Student: The target is an ArsR family transcriptional regulator from Microbacterium: MSERNGLAIADVQRALGLSSVRVGIIRAAARGPVTAQDLMTELKVSRATLAPHTEALIAAGILVQQKDPTRAGARAGFNRLVWSVNPSVLADHLTVLSQSFSDGE

The starting minibinder is: NNKIKKIKKYIKRLEKRIKFNKKGLKFLRGLQDFFKEEAKKHPPGSIERNQIDRILNTLDKLINKAEKLLKKLQKRLKKAKKKL

Co-folded model of the target and the binder:
């Protein structure tokens, strides 16, 4: 089992989840910073459905949470968060995931 | 009898692995399609293009590995079912 960069295969499998919702999150956030509302609209999922997927990706470091850089005024509200993909962390997880497809016969 | 029980257990394990592999391939192909299009937005040699190309190289290797394993598992499943 490889643990390169502190990544165990079980942790990688949990982070990626191998779900269509997580694929959608990664694709949307890789295009640029997105809000939870953006993801709910694009993926046509509820906040309750979205939350565990985003939380898992954030815990893995694949999804990076930041304050929305456009939230400079009262009109923007408070602490609006945006998410983007860290491409290096994603690539590292995919590399470790390759071990899941080994013939362990 | 014990031989049939062992074969049925092996078949269940193969079916679980096949299901996982198919789910993984769908996931990997979805990402591959996206990043192939995303790469076109960045000139070769740019930081963004190099990062995307690293992801694409990894995805290509993963998909090939998963496809080869899926074919092997499906062949084993067919063979095992004939023993019942």
């Amino acid at each position: 089992m490889s643990e390169r960069n502190g990544l165990a295969i079980a942790d990688v499998q949990r982070a990626l989840g191998l779900s269509s919702v997580r694929v959608g999150i990664i694709r949307a956030a890789a295009r640029g910073p997105v809000t939870a509302q953006d993801l709910m609209t694009e993926l046509k999922v509820s906040r309750a459905t979205l939350a565990p997927h985003t939380e898992a990706l954030i815990a893995a470091g694949i999804l990076v949470q930041q304050k929305d850089p456009t939230r400079a005024g009262a009109r923007a509200g408070f602490n609006r968060l945006v998410w983007s993909v860290n491409p290096s962390v994603l690539a590292d997880h995919l590399t470790v995931l390759s071990q899941s497809f080994s013939d362990g016969e | 009898n014990n031989k049939i029980k062992k074969i049925k257990k092996y078949i269940k394990r193969l079916e679980k692995r096949i299901k996982f592999n198919k789910k993984g391939l769908k996931f990997l192909r979805g990402l591959q399609d996206f990043f192939k299009e995303e790469a076109k937005k960045h000139p070769p040699g740019s930081i963004e293009r190099n990062q995307i190309d690293r992801i694409l190289n990894t995805l290509d290797k993963l998909i090939n590995k998963a496809e080869k394993l899926l074919k092997k598992l499906q062949k084993r499943l067919k063979k095992a079912k004939k023993k019942l």

Tutor: All structures and binding effects here are a model's predictions, plausible guesses rather than measurements.

Student: How is binding affected by R17L+L28I?

Tutor: Negatively, in the prediction. In the binder's first helix, R17 hydrogen-bonds to the backbone of target S102, and L28 rests against target F101. Leucine's side chain cannot make that bond, and isoleucine branches closer to the backbone, which may alter the fit. The variant has no reliable placement on the target, so the starting design remains the parent.

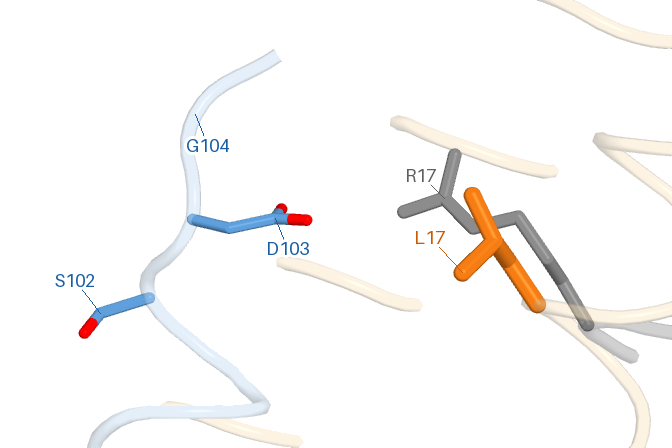
R17L near target S102, D103 and G104, with the old side chain gray, the new one orange and target residues blue. These views use one predicted model apiece and draw its polar contacts as dashes; the text goes by what most predictions agree on, which may be fewer bonds.

Student: Would R17L+L69K hurt how this binder sticks to the target?

Tutor: Yes, it's predicted to hurt. The bond from R17 is given up again, while L69, in the second helix, normally lies against target F101 and D103. Lysine might pair with the aspartate, but could cover the aromatic ring less well. With the pose uncertain, neither swap can be singled out.

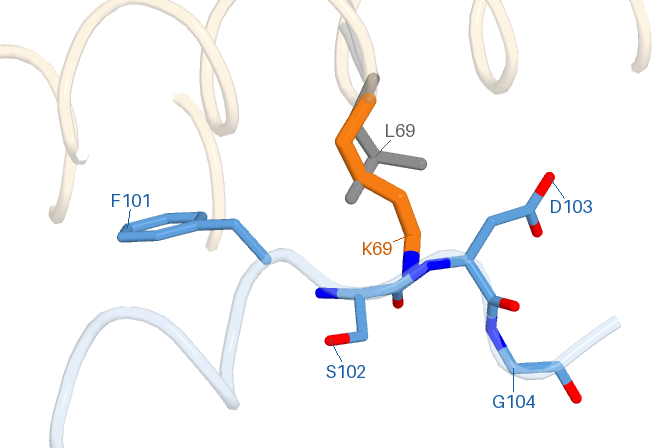
L69K, overlaid on the parent's pose, near target F101, S102 and D103.

Student: What does F20A+L69I do to affinity?

Tutor: It lowers the predicted affinity. Binder F20 spans target L18, S100 and F101, and alanine is probably too small to fill that space. Isoleucine at 69 also reshapes the surface offered to F101. No dependable complex emerges.

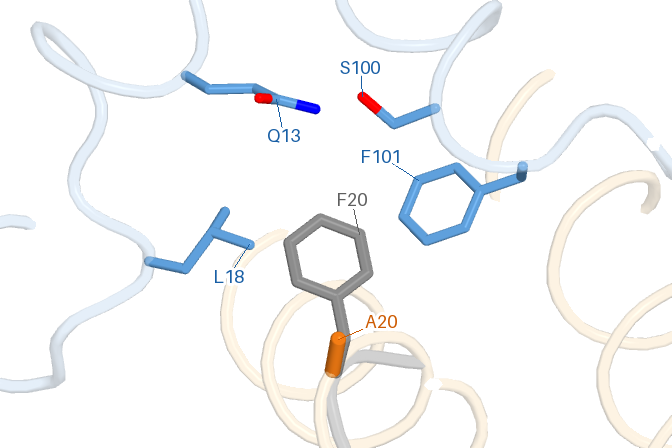
F20A, overlaid on the parent's pose, near target Q13, L18, S100 and F101.

Student: Should K23R+T58I be considered a gain-of-binding variant?

Tutor: Yes, the predicted gain is large, and it becomes the parent. Arginine at 23, in the first helix, keeps lysine's contact with target L18. In the second helix, T58 touches target L94, whereas I58 reaches A91 as well. Replacing a hydroxyl with hydrocarbon plausibly suits this nonpolar patch, though the swaps share the credit.

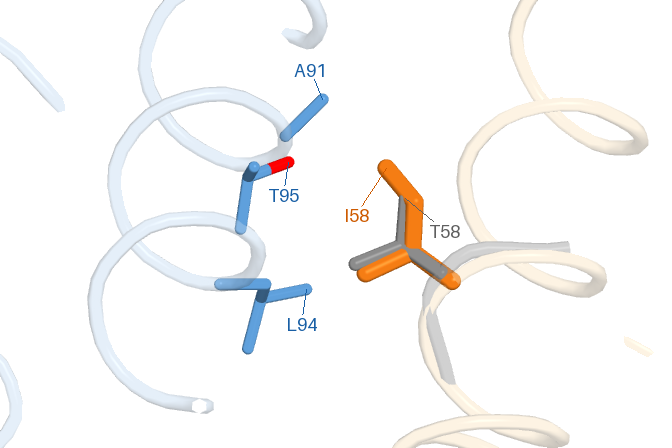
T58I beside target A91, L94 and T95.

Student: Statement: F34M+F35I would impair recognition of the target. True?

Tutor: True, predicted recognition suffers badly. Binder F34 lies across target R27, A30 and R31, and binder F35 meets target A30 and L90. The replacements are still hydrophobic, yet the model cannot settle on a pose. I infer that at least one of those broad, flat rings matters.

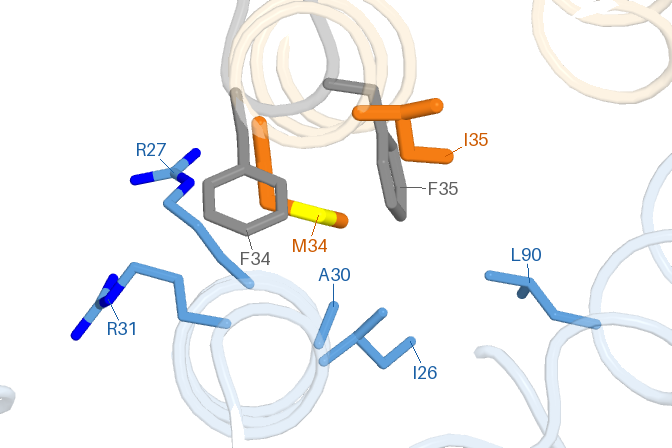
F34M+F35I near target I26, R27, A30, R31 and L90.

Student: How does binding respond to F34Y+K65Y?

Tutor: Very negatively, by prediction. Tyrosine keeps the ring at 34 but adds a hydroxyl that needs room and a partner. Binder K65, in the second helix, hydrogen-bonds to the backbone of target S98 and leans on F101, which a rigid ring may be unable to copy. The docking is too uncertain to say which matters.

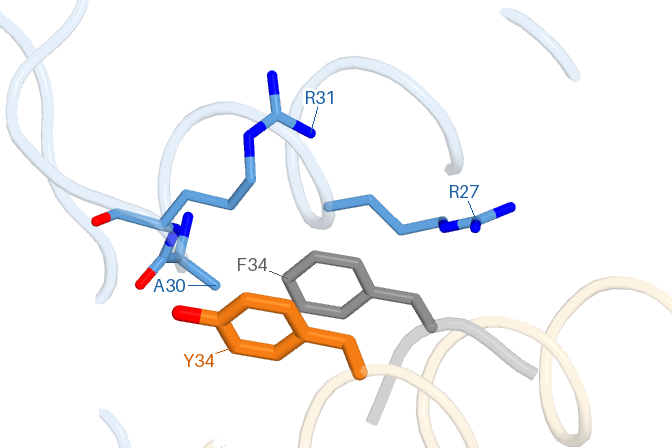
F34Y near target R27, A30 and R31.

Student: Would R17Y+I58T weaken the binder's hold?

Tutor: Yes, it's expected to weaken it greatly. The swaps remove the arginine that bonds to target S102 and put threonine back against target A91 and L94. No trustworthy pose remains. That fits a preference for isoleucine at 58, but the change at 17 could also be responsible.

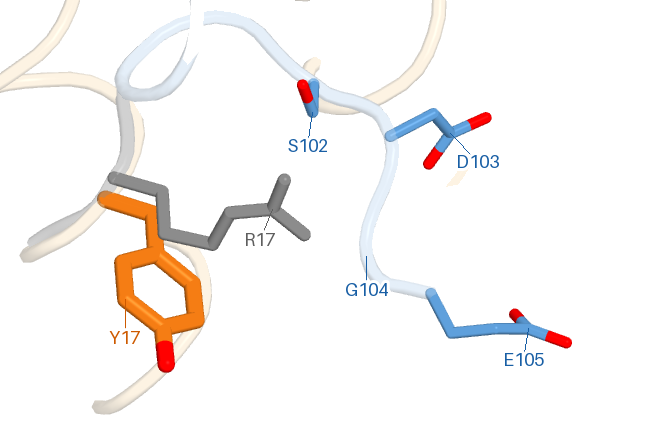
R17Y, overlaid on the parent's pose, near target S102, D103, G104 and E105.

Student: What does R54Q+L69N do to affinity?

Tutor: Predicted affinity falls sharply. Binder R54, in the second helix, touches target A91 and forms a salt bridge with D92, although it also sits near the like-charged target R4. Glutamine removes both attraction and repulsion, while asparagine puts a short polar group where L69 covers target F101. The variant's placement is unresolved.

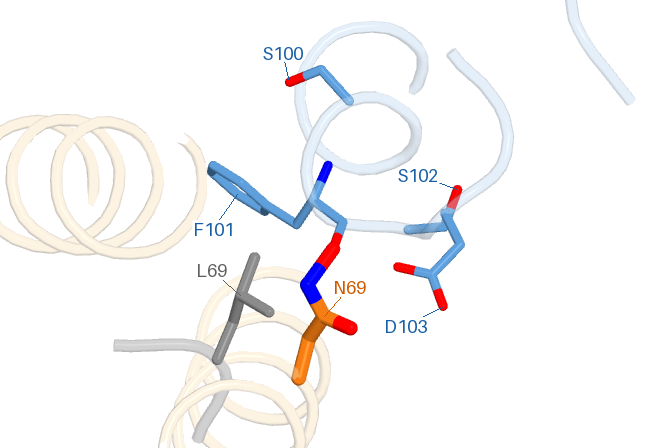
L69N near target S100, F101, S102 and D103.

Student: Does F27Y+I55M count as a gain-of-binding variant?

Tutor: No, it's predicted to lose a great deal. Binder Y27 keeps phenylalanine's contacts with target L16, L18 and V23 and adds a hydrogen bond to the L16 backbone. In the second helix, M55 trades isoleucine's contact with target P87 for L90 and A91, and elsewhere binder L31 gains target L94.

But binder G30 loses its backbone bond to target R27, binder Q51 leaves target P87, and the salt bridge from R54 breaks. The local gains may come at the cost of how the helices sit.

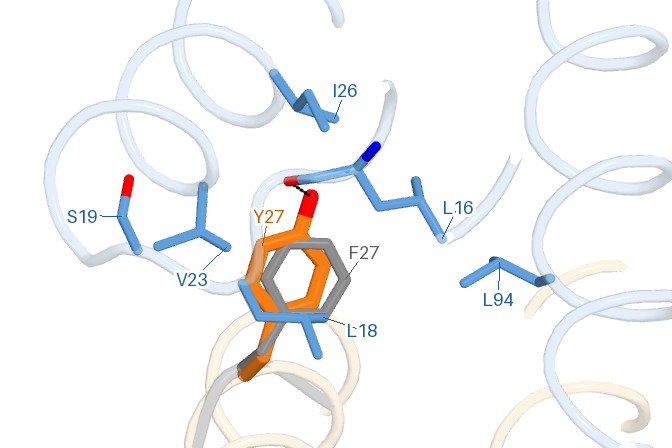
F27Y among target L16, L18, V23, I26 and L94.

Student: Statement: E38G+L59F would impair recognition. True?

Tutor: True, the prediction shows severe impairment. Binder E38 only grazes target A30 and R31, and glycine makes no lasting contact. F59 meets target L94 just as leucine does, while binder Q51 loses target P87. Glycine may loosen the first helix, or the ring may crowd the second; the contacts alone don't explain so large a drop.

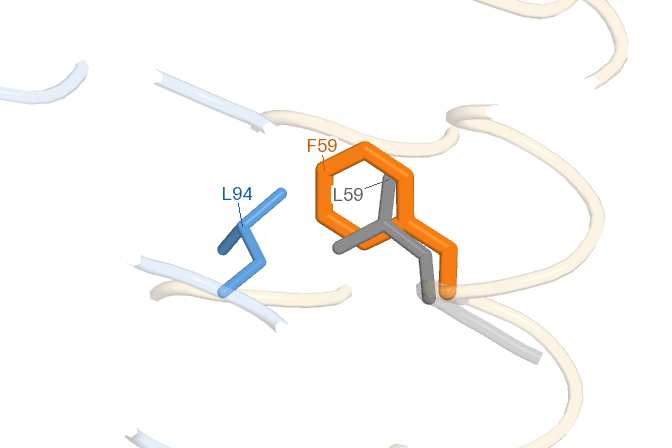
L59F beside target L94.

Student: How is binding affected by R13Y+F27M?

Tutor: Strongly for the worse, as modelled. Binder R13 has no stable contact, and tyrosine merely brushes target E105. Binder M27 keeps target L18 and V23 but misses L16. Binder F20 also loses target F101, binder L31 loses target I26, and G30's backbone bond goes. The ring at 27 may help seat the whole first helix.

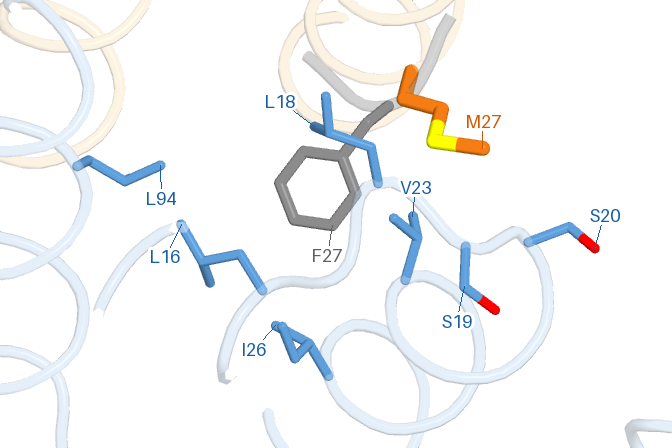
F27M among target L16, L18, V23, I26 and L94.

Student: Would R13H+K72N hurt binding?

Tutor: Yes, it's predicted to. Binder position 13 stays clear of the target with either residue. K72, late in the second helix, forms a salt bridge with target D103, which the shorter, neutral asparagine hardly reaches. The lost charge pairing is the likelier cause.

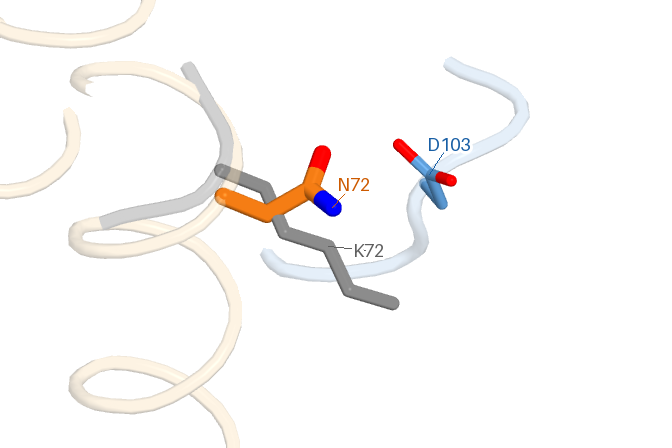
K72N beside target D103.

Student: What does I58Y+L69I do to affinity?

Tutor: It lowers the computed affinity a lot. Tyrosine may be too bulky for the spot I58 occupies against target A91 and L94, and isoleucine again replaces the leucine on target F101. Without a credible pose, those explanations stay tentative.

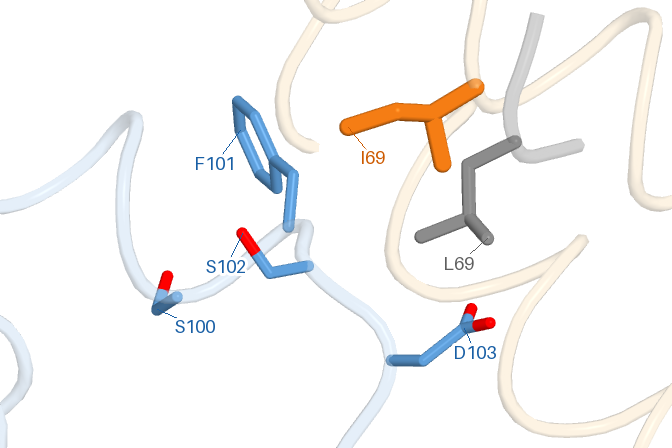
L69I near target S100, F101, S102 and D103.

Student: Should L28I+L62R be considered a gain-of-binding variant?

Tutor: No, the predicted loss is large. Binder L62, midway along the second helix, sits against target L94, S98 and F101. Arginine would bring a long, charged side chain into mostly nonpolar surroundings, while L28I alters another contact with F101. The model finds no convincing arrangement.

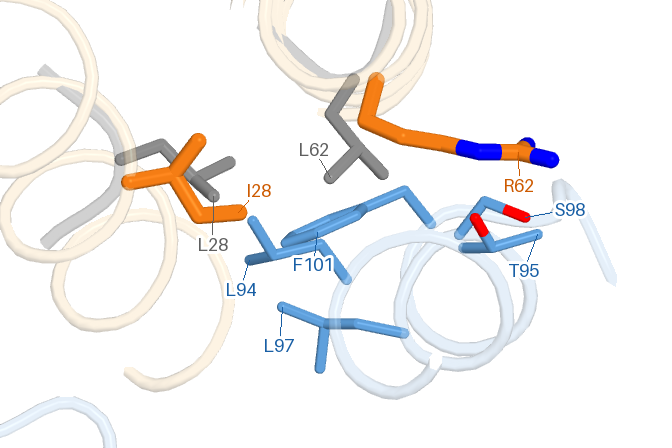
L62R+L28I, overlaid on the parent's pose, near target L94, L97, S98 and F101.

Student: Statement: F20H+F34Y would impair recognition. True?

Tutor: True, and heavily so in the prediction. In this parent, binder F20 touches target Q13 as well as L18, S100 and F101, and histidine is smaller and more polar. The hydroxyl at 34 again arrives near target R27, A30 and R31. The pose becomes unreliable, suggesting that aromaticity alone isn't enough.

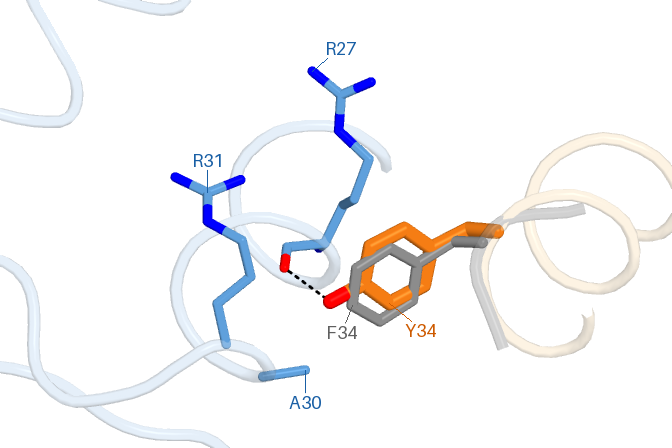
F34Y beside target R27, A30 and R31.

Student: What effect does N21V+L69F have on binding?

Tutor: A strongly negative one is predicted. Binder V21 touches target F101 as asparagine does, F69 adds target S102 to leucine's contacts, and binder F27 gains target I26. However, binder F20 loses target F101, binder Q51 loses target P87, and G30's backbone bond disappears. Reshaping the surface around F101 may shift the whole binder.

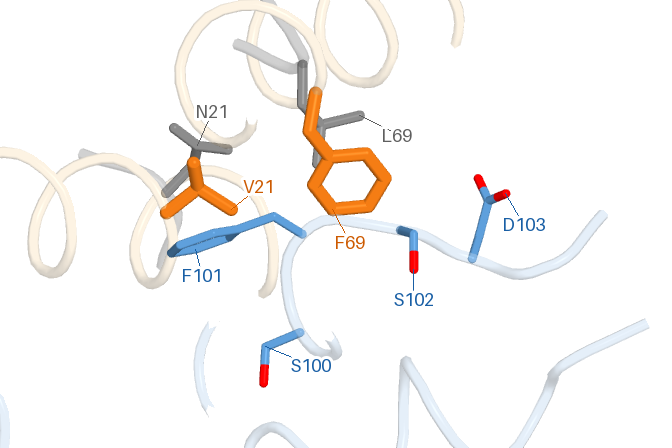
L69F+N21V around target S100, F101, S102 and D103.

Student: Would E38Q+L62A hurt how the binder sticks?

Tutor: No, it's actually predicted to help, and this becomes the parent. Binder Q38 only skims target R31. A62 keeps target S98 but gives up L94 and F101, while binder L31 now reaches target L94. A smaller residue at 62 might let the helices settle closer, which would also fit the loss with arginine there. Neither swap appears alone, so the credit is uncertain.

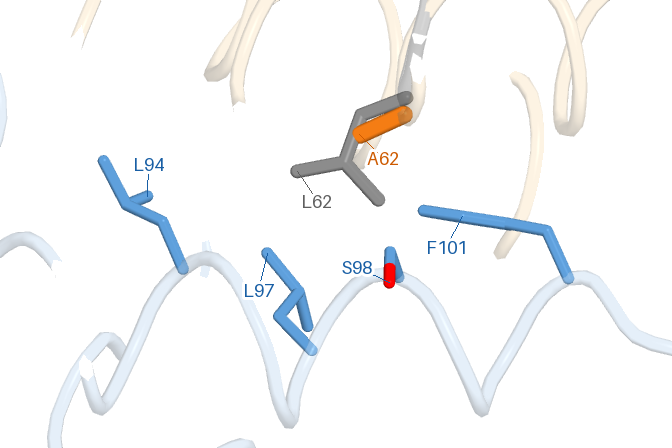
L62A near target L94, L97, S98 and F101.

Student: What does F20H+L31Q do to affinity?

Tutor: It reduces the predicted affinity, so the parent stays. Binder H20 holds none of phenylalanine's contacts. Binder Q31 exchanges leucine's packing against target V23, I26 and L94 for a hydrogen bond to target R27. Binder F27 picks up target L94 and L97, but apparently that cannot repay the lost hydrophobic burial.

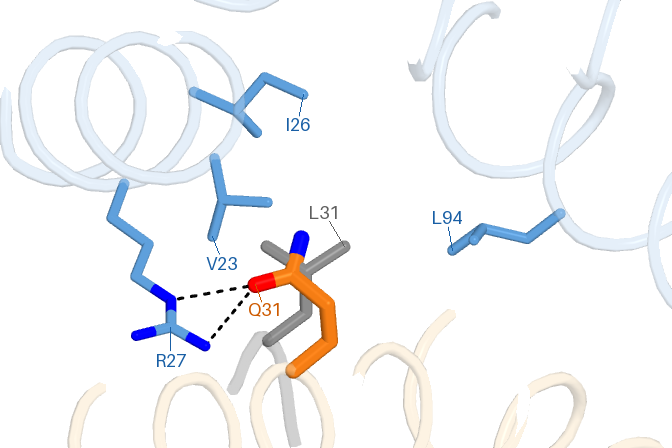
L31Q near target V23, I26, R27 and L94.

Student: Which design comes out best overall?

Tutor: The one carrying K23R+E38Q+T58I+L62A, with a confidently modelled interface and far better predicted binding than the start: NNKIKKIKKYIKRLEKRIKFNKRGLKFLRGLQDFFKEQAKKHPPGSIERNQIDRILNILDKAINKAEKLLKKLQKRLKKAKKKL

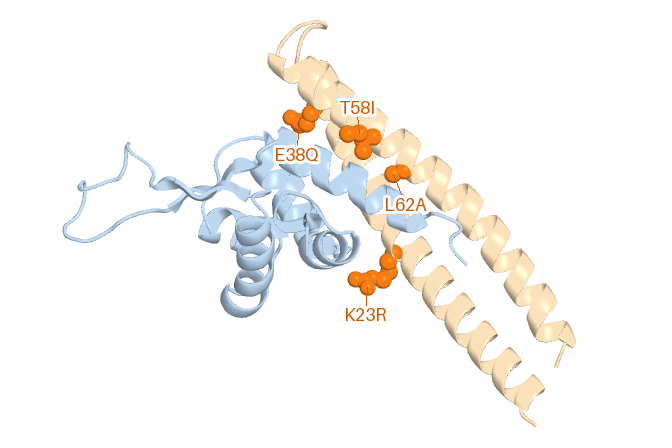
The final complex, with the target pale blue, the binder pale orange and side chains that differ from the start as orange spheres.

Student: What does this target want from a binder?

Tutor: The predictions favor a broad hydrophobic face, though paired swaps make each single-position preference an inference. On the first helix, that means phenylalanine at 20 and 27 around target L18, phenylalanine at 34 and 35 around target A30, and leucine at 31 against target V23, I26 and L94. Binder L28 and L69 meet target F101. On the second helix, I55 covers target P87, while I58 and L59 cover target L94, with small A62 nearby.

At the edges, they favor long basic side chains. In the final model, binder R17 bonds to the backbone of target S102, and binder R23 to that of target G17 and L18. Binder R54 pairs with target D92 and binder R76 with target D103. Neutral glutamine is acceptable at 38.

They disfavor shrinking the phenylalanines or making them more polar, putting polar groups in the hydrophobic face, adding bulk at 58, 59, 62 or 69, and giving up salt bridges. A new contact seems worthwhile only when the rest of the interface stays seated.